# A helical minibinder against the osmolarity response regulator

A tryptophan carried on a loop is the most distinctive residue of this site on the bacterial osmolarity response regulator. Near it lie a tyrosine on a strand and a helix that mixes aliphatic side chains with charged ones, and several arginines give the surface a basic character. A minibinder of 75 residues is mutated against this site in successive rounds, each variant being compared with its parent, the best design up to that point. All structures, and every gain, loss or absence of change described here, are estimated by computation rather than measured.

Target sequence: MIAFGKFKLNLGTREMFREDEPMPLTSGEFAVLKALVSHPREPLSRDKLMNLARGREYSAMERSIDVQISRLRRMVEEDPAHPRYIQTVWGLGYVFVPDGSKA

Starting binder sequence: MDEKSEDIVLILYAGMGTITKNEEAKALLAGLISEYGYEKVSNAHRYYVQTADLYTDEQRAIIRRLGDNALKELQ

In silico complex, binder last:
Amino acid sequence: MIAFGKFKLNLGTREMFREDEPMPLTSGEFAVLKALVSHPREPLSRDKLMNLARGREYSAMERSIDVQISRLRRMVEEDPAHPRYIQTVWGLGYVFVPDGSKA
Amino acid sequence: MDEKSEDIVLILYAGMGTITKNEEAKALLAGLISEYGYEKVSNAHRYYVQTADLYTDEQRAIIRRLGDNALKELQ
């Protein structure tokens, strides 16, 4: 069980909760979130995140990572324009910050 | 701002700060244009650059140039 803010994620059961209420995740959203939370405070490039999340050939869908990140931010961030948990690292990629501090 | 424009802005917020190459910027914007149309994406890019206060002025200038160049090529 991985906890951050009001959220709990069970990687084994693929279930996510906000204050004990279940939240539906698509398989794509779960795969990206799993990759991020498995590498806390480690910046992941767009390509590496795609490879970790999809487990298939990467080449056709680069922008789908950015779409998935924007959807995840809408779900877990109080303000998706100023993310605390799923942050952008300038010129590098995305990083999961479990305590929501600035990266 | 309408929901579609907000979606575009948030996707740009996610992706543009991670991009260092013109080809990556072009790929992101081309995909958005295919889904939302050139006008909406161009307007969202302009709005995003003006309102992205997480970045320094230098970083915003880089994002602006990458996006402007890509949009010009995709026009």

The binder's first helix runs through the site: D7 pairs with target R74, L10 and I11 lie against the target helix, A14 and G15 hydrogen-bond through their backbone to target Y94, and G17 makes a backbone bond to target G91. From the second helix, L28 and E35 reach target D66 and R63, respectively. Binder loop residues D53 and L54 meet target H82, while Y55 joins Q59, I62 and I63 of the fourth helix around the target's tryptophan, W90. All mutations are in the binder.

## The surfaces around target Y94, R63 and W90

Round 1 makes E6→D + A14→T, and the modelled interaction gets weaker. Either acid at position 6 only grazes target R74. A14 rests against target I69, and the branched threonine extends to D66, S70 and Y94 as well, but the bond from binder G15 to Y94 is lost, along with contacts made by binder I11 and T18. Extra bulk may shift the first helix, although neither mutation is tested alone.

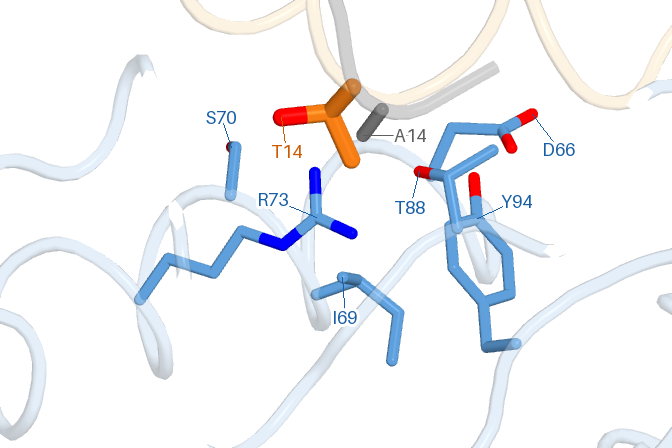
A14→T among target D66, I69, S70, R73, T88 and Y94, with the old side chain in gray, the new one in orange and target residues in blue. In every panel, a dashed line is a polar contact in that particular model; only those that persist from model to model count as bonds in the text.

In round 2, E35→D is predicted to be tolerated, with no real change. The glutamate on the second helix forms a salt bridge with target R63, whereas the shorter aspartate holds no lasting contact. That bridge appears to contribute little, and the parent is kept.

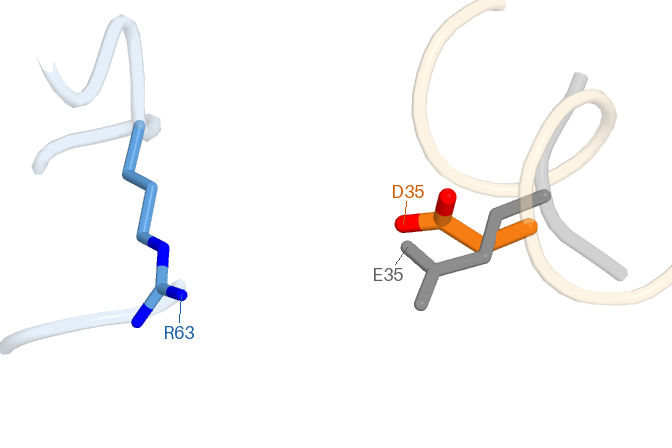
E35→D, shown with target R63.

G15→K, in round 3, gives a far poorer predicted binder. The glycine's backbone bonds to target Y94, but with lysine the model finds no reliable placement for the binder. The first helix probably passes too close to the target here to admit a long side chain.

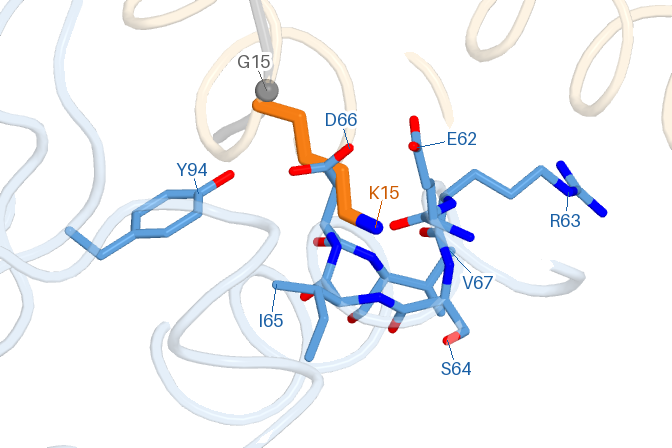
G15→K laid onto the parent's pose, with target E62, R63, S64, I65, D66, V67 and Y94.

Round 4 introduces Q59→R + I63→R, and the variant comes out far behind. Both original residues lie against target W90, and the mutant has no dependable pose. Arginine can stack on an indole ring, but positive charges a helical turn apart may repel each other and suit a basic site poorly. Their separate effects are unknown.

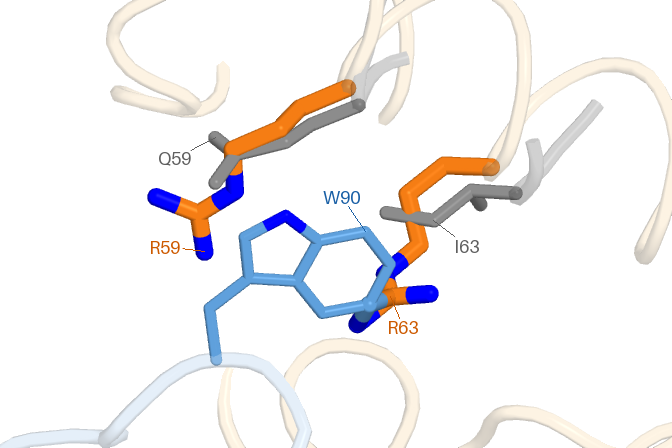
Q59→R + I63→R, shown with target W90.

With T18→Q in round 5, the design is less likely to bind, by the model. At the end of the first helix, threonine fits against target R46, G93 and Y94. Glutamine keeps these neighbours, reaches target G91 and hydrogen-bonds to Y94, yet binder G15 loses its bond to Y94 and binder T20 leaves G91. The longer side chain seems to gain contacts at its neighbours' expense.

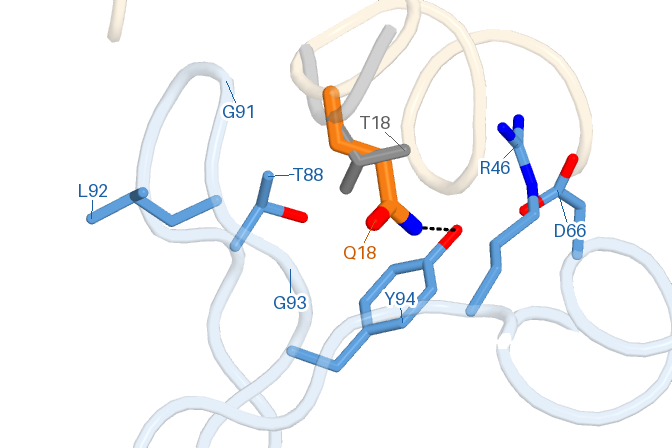
T18→Q with target R46, D66, T88, G91, L92, G93 and Y94.

The pair in round 6, A14→I + Q59→L, is predicted to be severely damaging. In the parent these positions touch target I69 and W90, respectively; the variant cannot be placed with confidence. Crowding at position 14 would agree with round 1, but the loss of the glutamine may also matter.

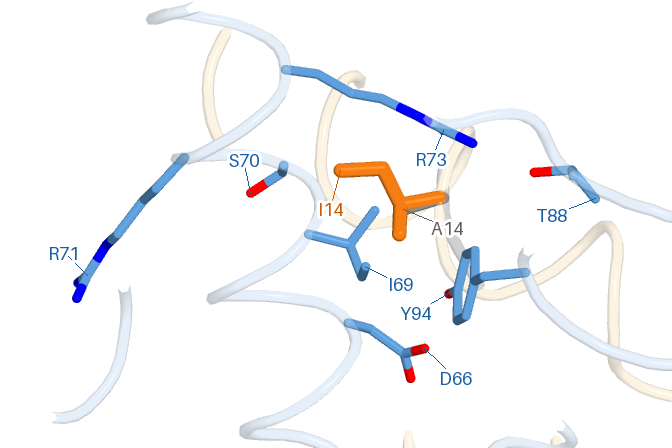
A14→I laid onto the parent's pose, with target D66, I69, S70, R71, R73, T88 and Y94.

Round 7 tests Q59→I alone, which yields a poorer predicted binder. Isoleucine contacts target W90 just as glutamine does, while on the first helix A14 gains contact with target D66 and G15 loses its bond to target Y94. A branched residue here may alter how the whole binder sits; greater hydrophobicity beside the tryptophan is evidently no benefit in itself.

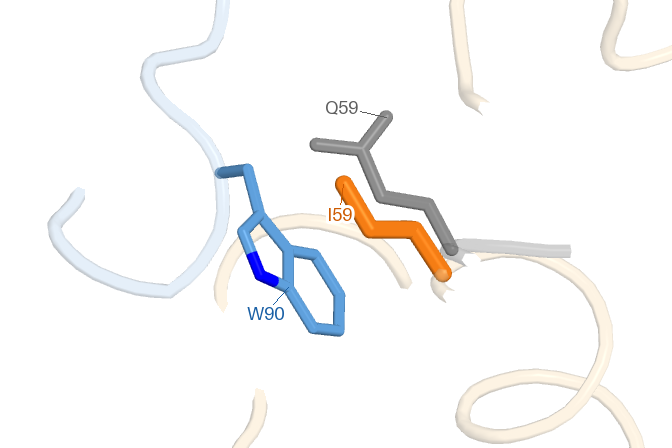
Q59→I beside target W90.

## The target loops at A81 and R63

In round 8, Y13→N makes the modelled interaction stronger. The tyrosine on the first helix leans on target A81, whereas asparagine hydrogen-bonds to that residue's backbone; binder L54 meanwhile loses contact with target H82. A small amide plausibly suits the exposed backbone of this loop better than a large ring does. The variant becomes the parent.

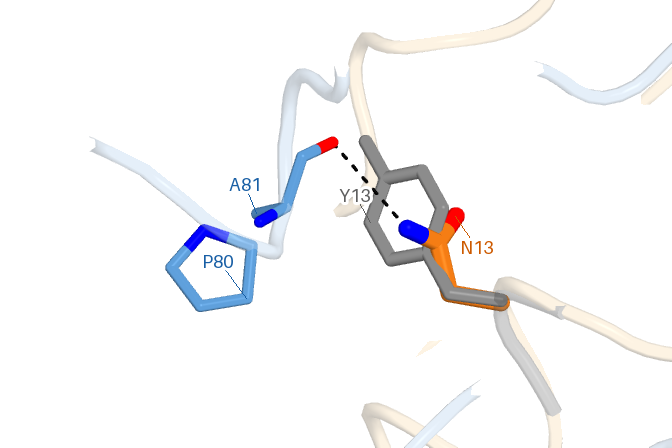
Y13→N with target P80 and A81.

G31→E follows in round 9 and comes out ahead. Glycine at this point on the second helix has no stable contact with the target. Glutamate lies along target R63, forms a salt bridge with it and hydrogen-bonds to both the backbone and the side chain of target S64. The gain probably reflects a carboxylate that matches the loop's charge and its hydrogen-bond donors. E31 is carried forward with N13.

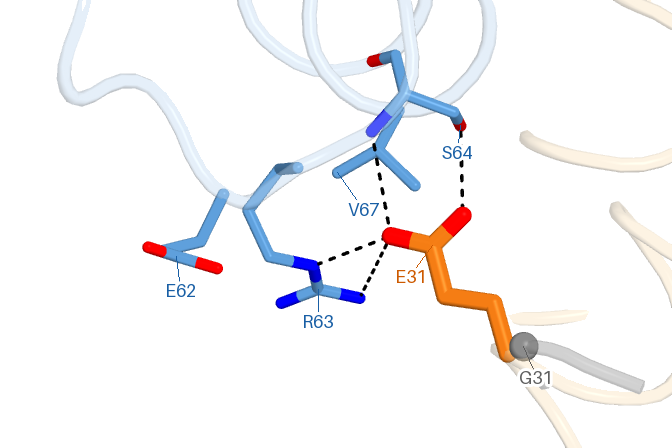
G31→E with target E62, R63, S64 and V67.

Round 10 combines K21→D + E31→S, and the result falls behind the new parent in the prediction. Loop position 21 makes no steady contact with either side chain. Serine gives up the hold on target R63 and S64, and binder G15 and I19 lose their contacts with target Y94 and R46. Removing the glutamate is the likelier cause, though the charge reversal at 21 cannot be excluded.

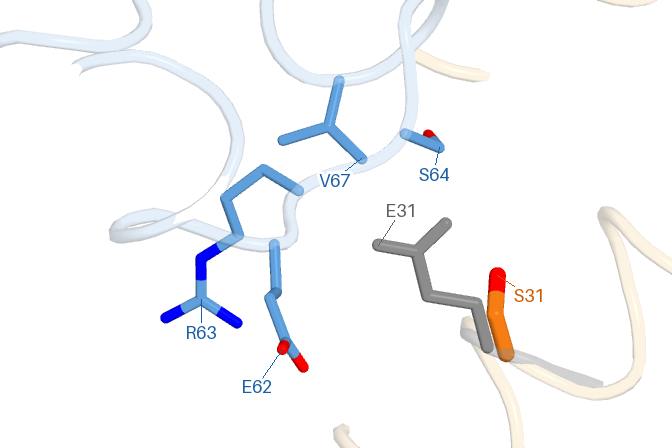
E31→S with target E62, R63, S64 and V67.

## The polar patch around target R46 and D66

I19→M, in round 11, leaves predicted binding about where it was. In the loop after the first helix, either residue rests against target R46. Binder A14 gains a backbone bond to target T88 and binder L54 touches target H82, while the bond from binder G15 to target Y94 disappears. These shifts seem to balance, and I19 stays.

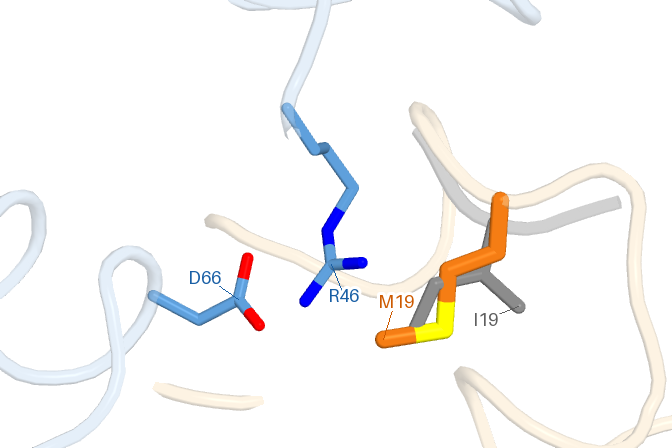
I19→M with target R46 and D66.

After L28→K in round 12, the design is much less likely to bind, by the model. Leucine on the second helix sits against target D66, and lysine keeps that contact while adding a salt bridge. However, binder L10, I11 and G15 lose contacts with target R74, S70 and Y94, respectively. The new ion pair apparently cannot repay the cost of partly burying a charge and disturbing the first helix.

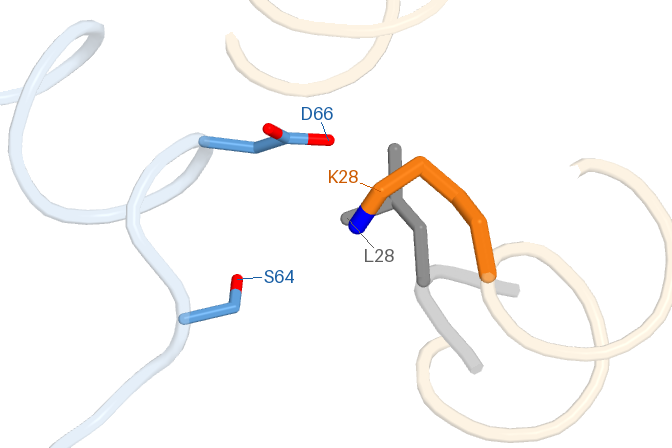
L28→K with target S64 and D66.

Round 13 joins I19→M + E31→K, and the modelled interaction gets much weaker. Methionine still contacts target R46, but lysine merely lies against target S64, without the glutamate's salt bridge or hydrogen bonds. Since I19→M alone is tolerated, the positive charge near target R63 is the probable cause.

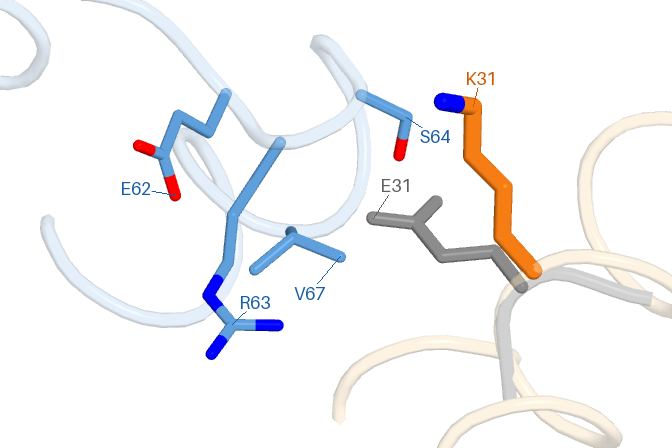
E31→K with target E62, R63, S64 and V67.

A far poorer predicted binder emerges from round 14, which makes A14→I + L28→M. Methionine preserves the contact with target D66. Isoleucine adds target S70 and R73 to alanine's neighbours and gains a backbone bond to target T88, while binder I11 withdraws from target D66 and S70 and binder G15 from target Y94. Bulk at position 14 again may displace the helix, but the methionine could share responsibility.

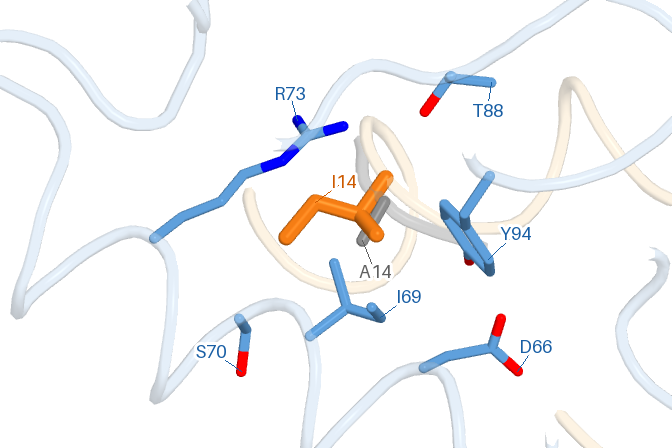
A14→I among target D66, I69, S70, R73, T88 and Y94.

In round 15, I19→Q is predicted to be damaging. Glutamine exchanges isoleucine's packing against target R46 for a hydrogen bond to target D66. Together with the tolerated methionine, this suggests that the position favors a nonpolar side chain able to lie along the arginine.

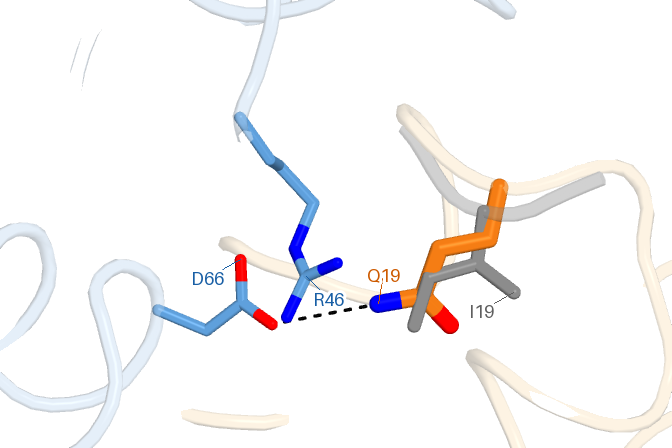
I19→Q with target R46 and D66.

## The flanking loops and the target helix

Round 16 brings H45→Y + I62→T, and the design is more likely to bind, by the model. Position 45, on the third helix, has no steady target contact before or after. Threonine at 62 touches target W90 as isoleucine does, and binder E31 gains packing against target S64. The contacts do not explain the improvement or assign it to either mutation. Both pass into the parent.

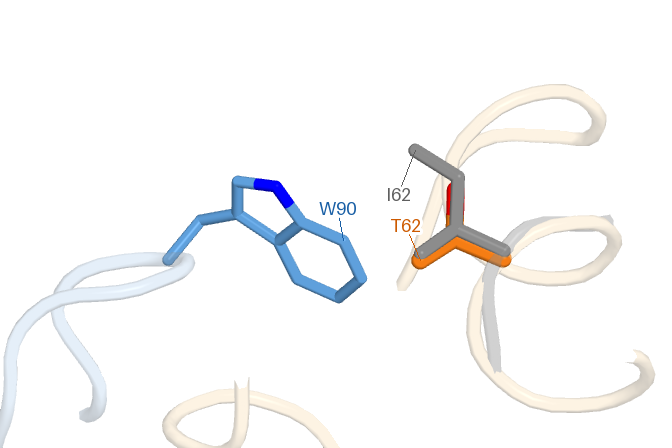
I62→T beside target W90.

E31→K, made alone in round 17, comes out behind. Lysine retains none of the glutamate's interactions with target R63 and S64, and binder L10, I11 and I19 also lose contacts. This isolates the charge reversal and supports the inference that the loop prefers an acidic partner.

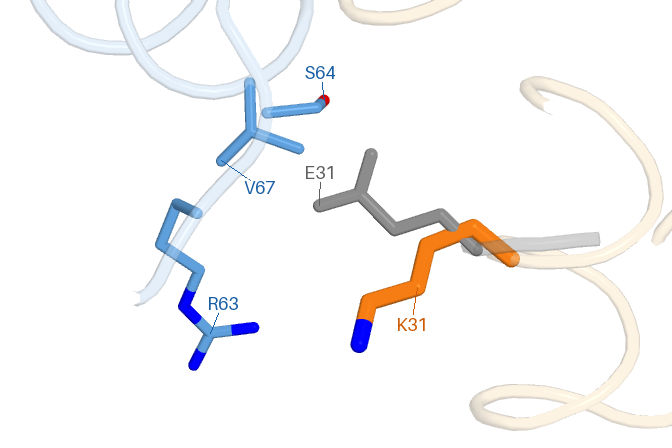
E31→K with target R63, S64 and V67.

Round 18 makes D7→E + L54→F, with essentially no effect on the prediction. The salt bridge from D7 to target R74 dwindles to a marginal contact, and phenylalanine only brushes target A81 and H82, where leucine lies against H82 and P83. Binder E24 also approaches the like-charged target D47. Why these changes cost so little is unclear from the contacts, and the parent is retained.

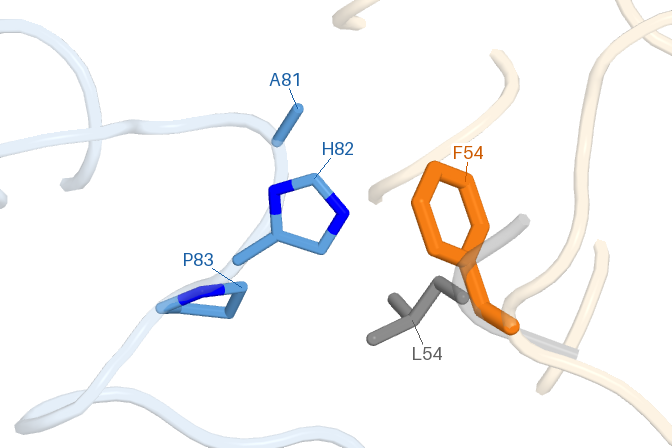
L54→F with target A81, H82 and P83.

With I11→M in round 19, the modelled interaction weakens. Isoleucine spans D66, V67 and S70 on the target helix, whereas methionine lets go of D66. Binder L28 also loses target D66, T18 its hydrogen bond to target R46, and E31 its packing against target S64. The compact, branched isoleucine may help hold the first and second helices in register.

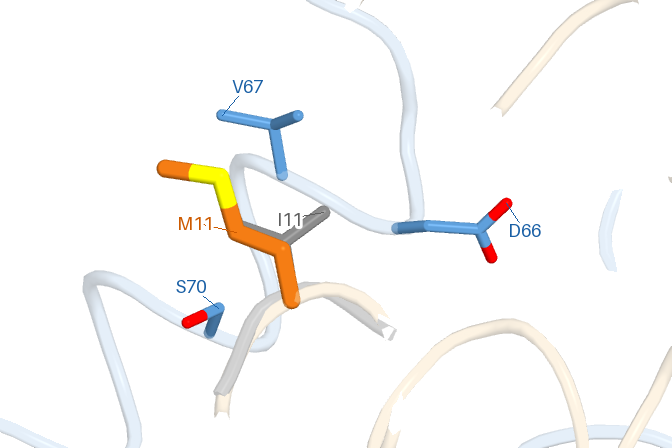
I11→M with target D66, V67 and S70.

## The interface as a whole

The best design is that of round 16, which carries Y13→N + G31→E + H45→Y + I62→T. It is a far better predicted binder than the starting design, and its interface is modelled with confidence.

Final binder sequence: MDEKSEDIVLILNAGMGTITKNEEAKALLAELISEYGYEKVSNAYRYYVQTADLYTDEQRATIRRLGDNALKELQ

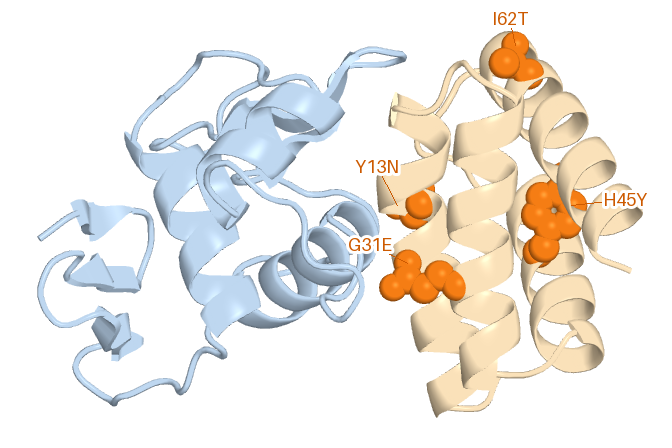
The final complex, with the target in pale blue, the binder in pale orange and the side chains that differ from the start as orange spheres.

The predictions favor a first helix seated closely against the target, with isoleucine at binder position 11, threonine at 18 and small residues at 14 and 15 near target Y94. Lysine at 15 is strongly disfavored, and every variant that enlarges A14 falls behind, although always alongside another mutation. At the target's loops they favor matched polar groups: asparagine at 13 for the backbone of A81, and glutamate at 31 for R63 and S64.

Binder positions 19 and 28 do best in the model with nonpolar side chains, even though they face the charged target residues R46 and D66. Around target W90, the preferred set is binder Y55, Q59, T62 and I63, with T62 tested only together with Y45. Positions 7, 35 and 54 accept the substitutions tried. The predictions argue against lysine at 28 or 31, paired arginines beside the tryptophan, isoleucine at 59, and larger side chains that win local contacts while loosening the fit of the first helix.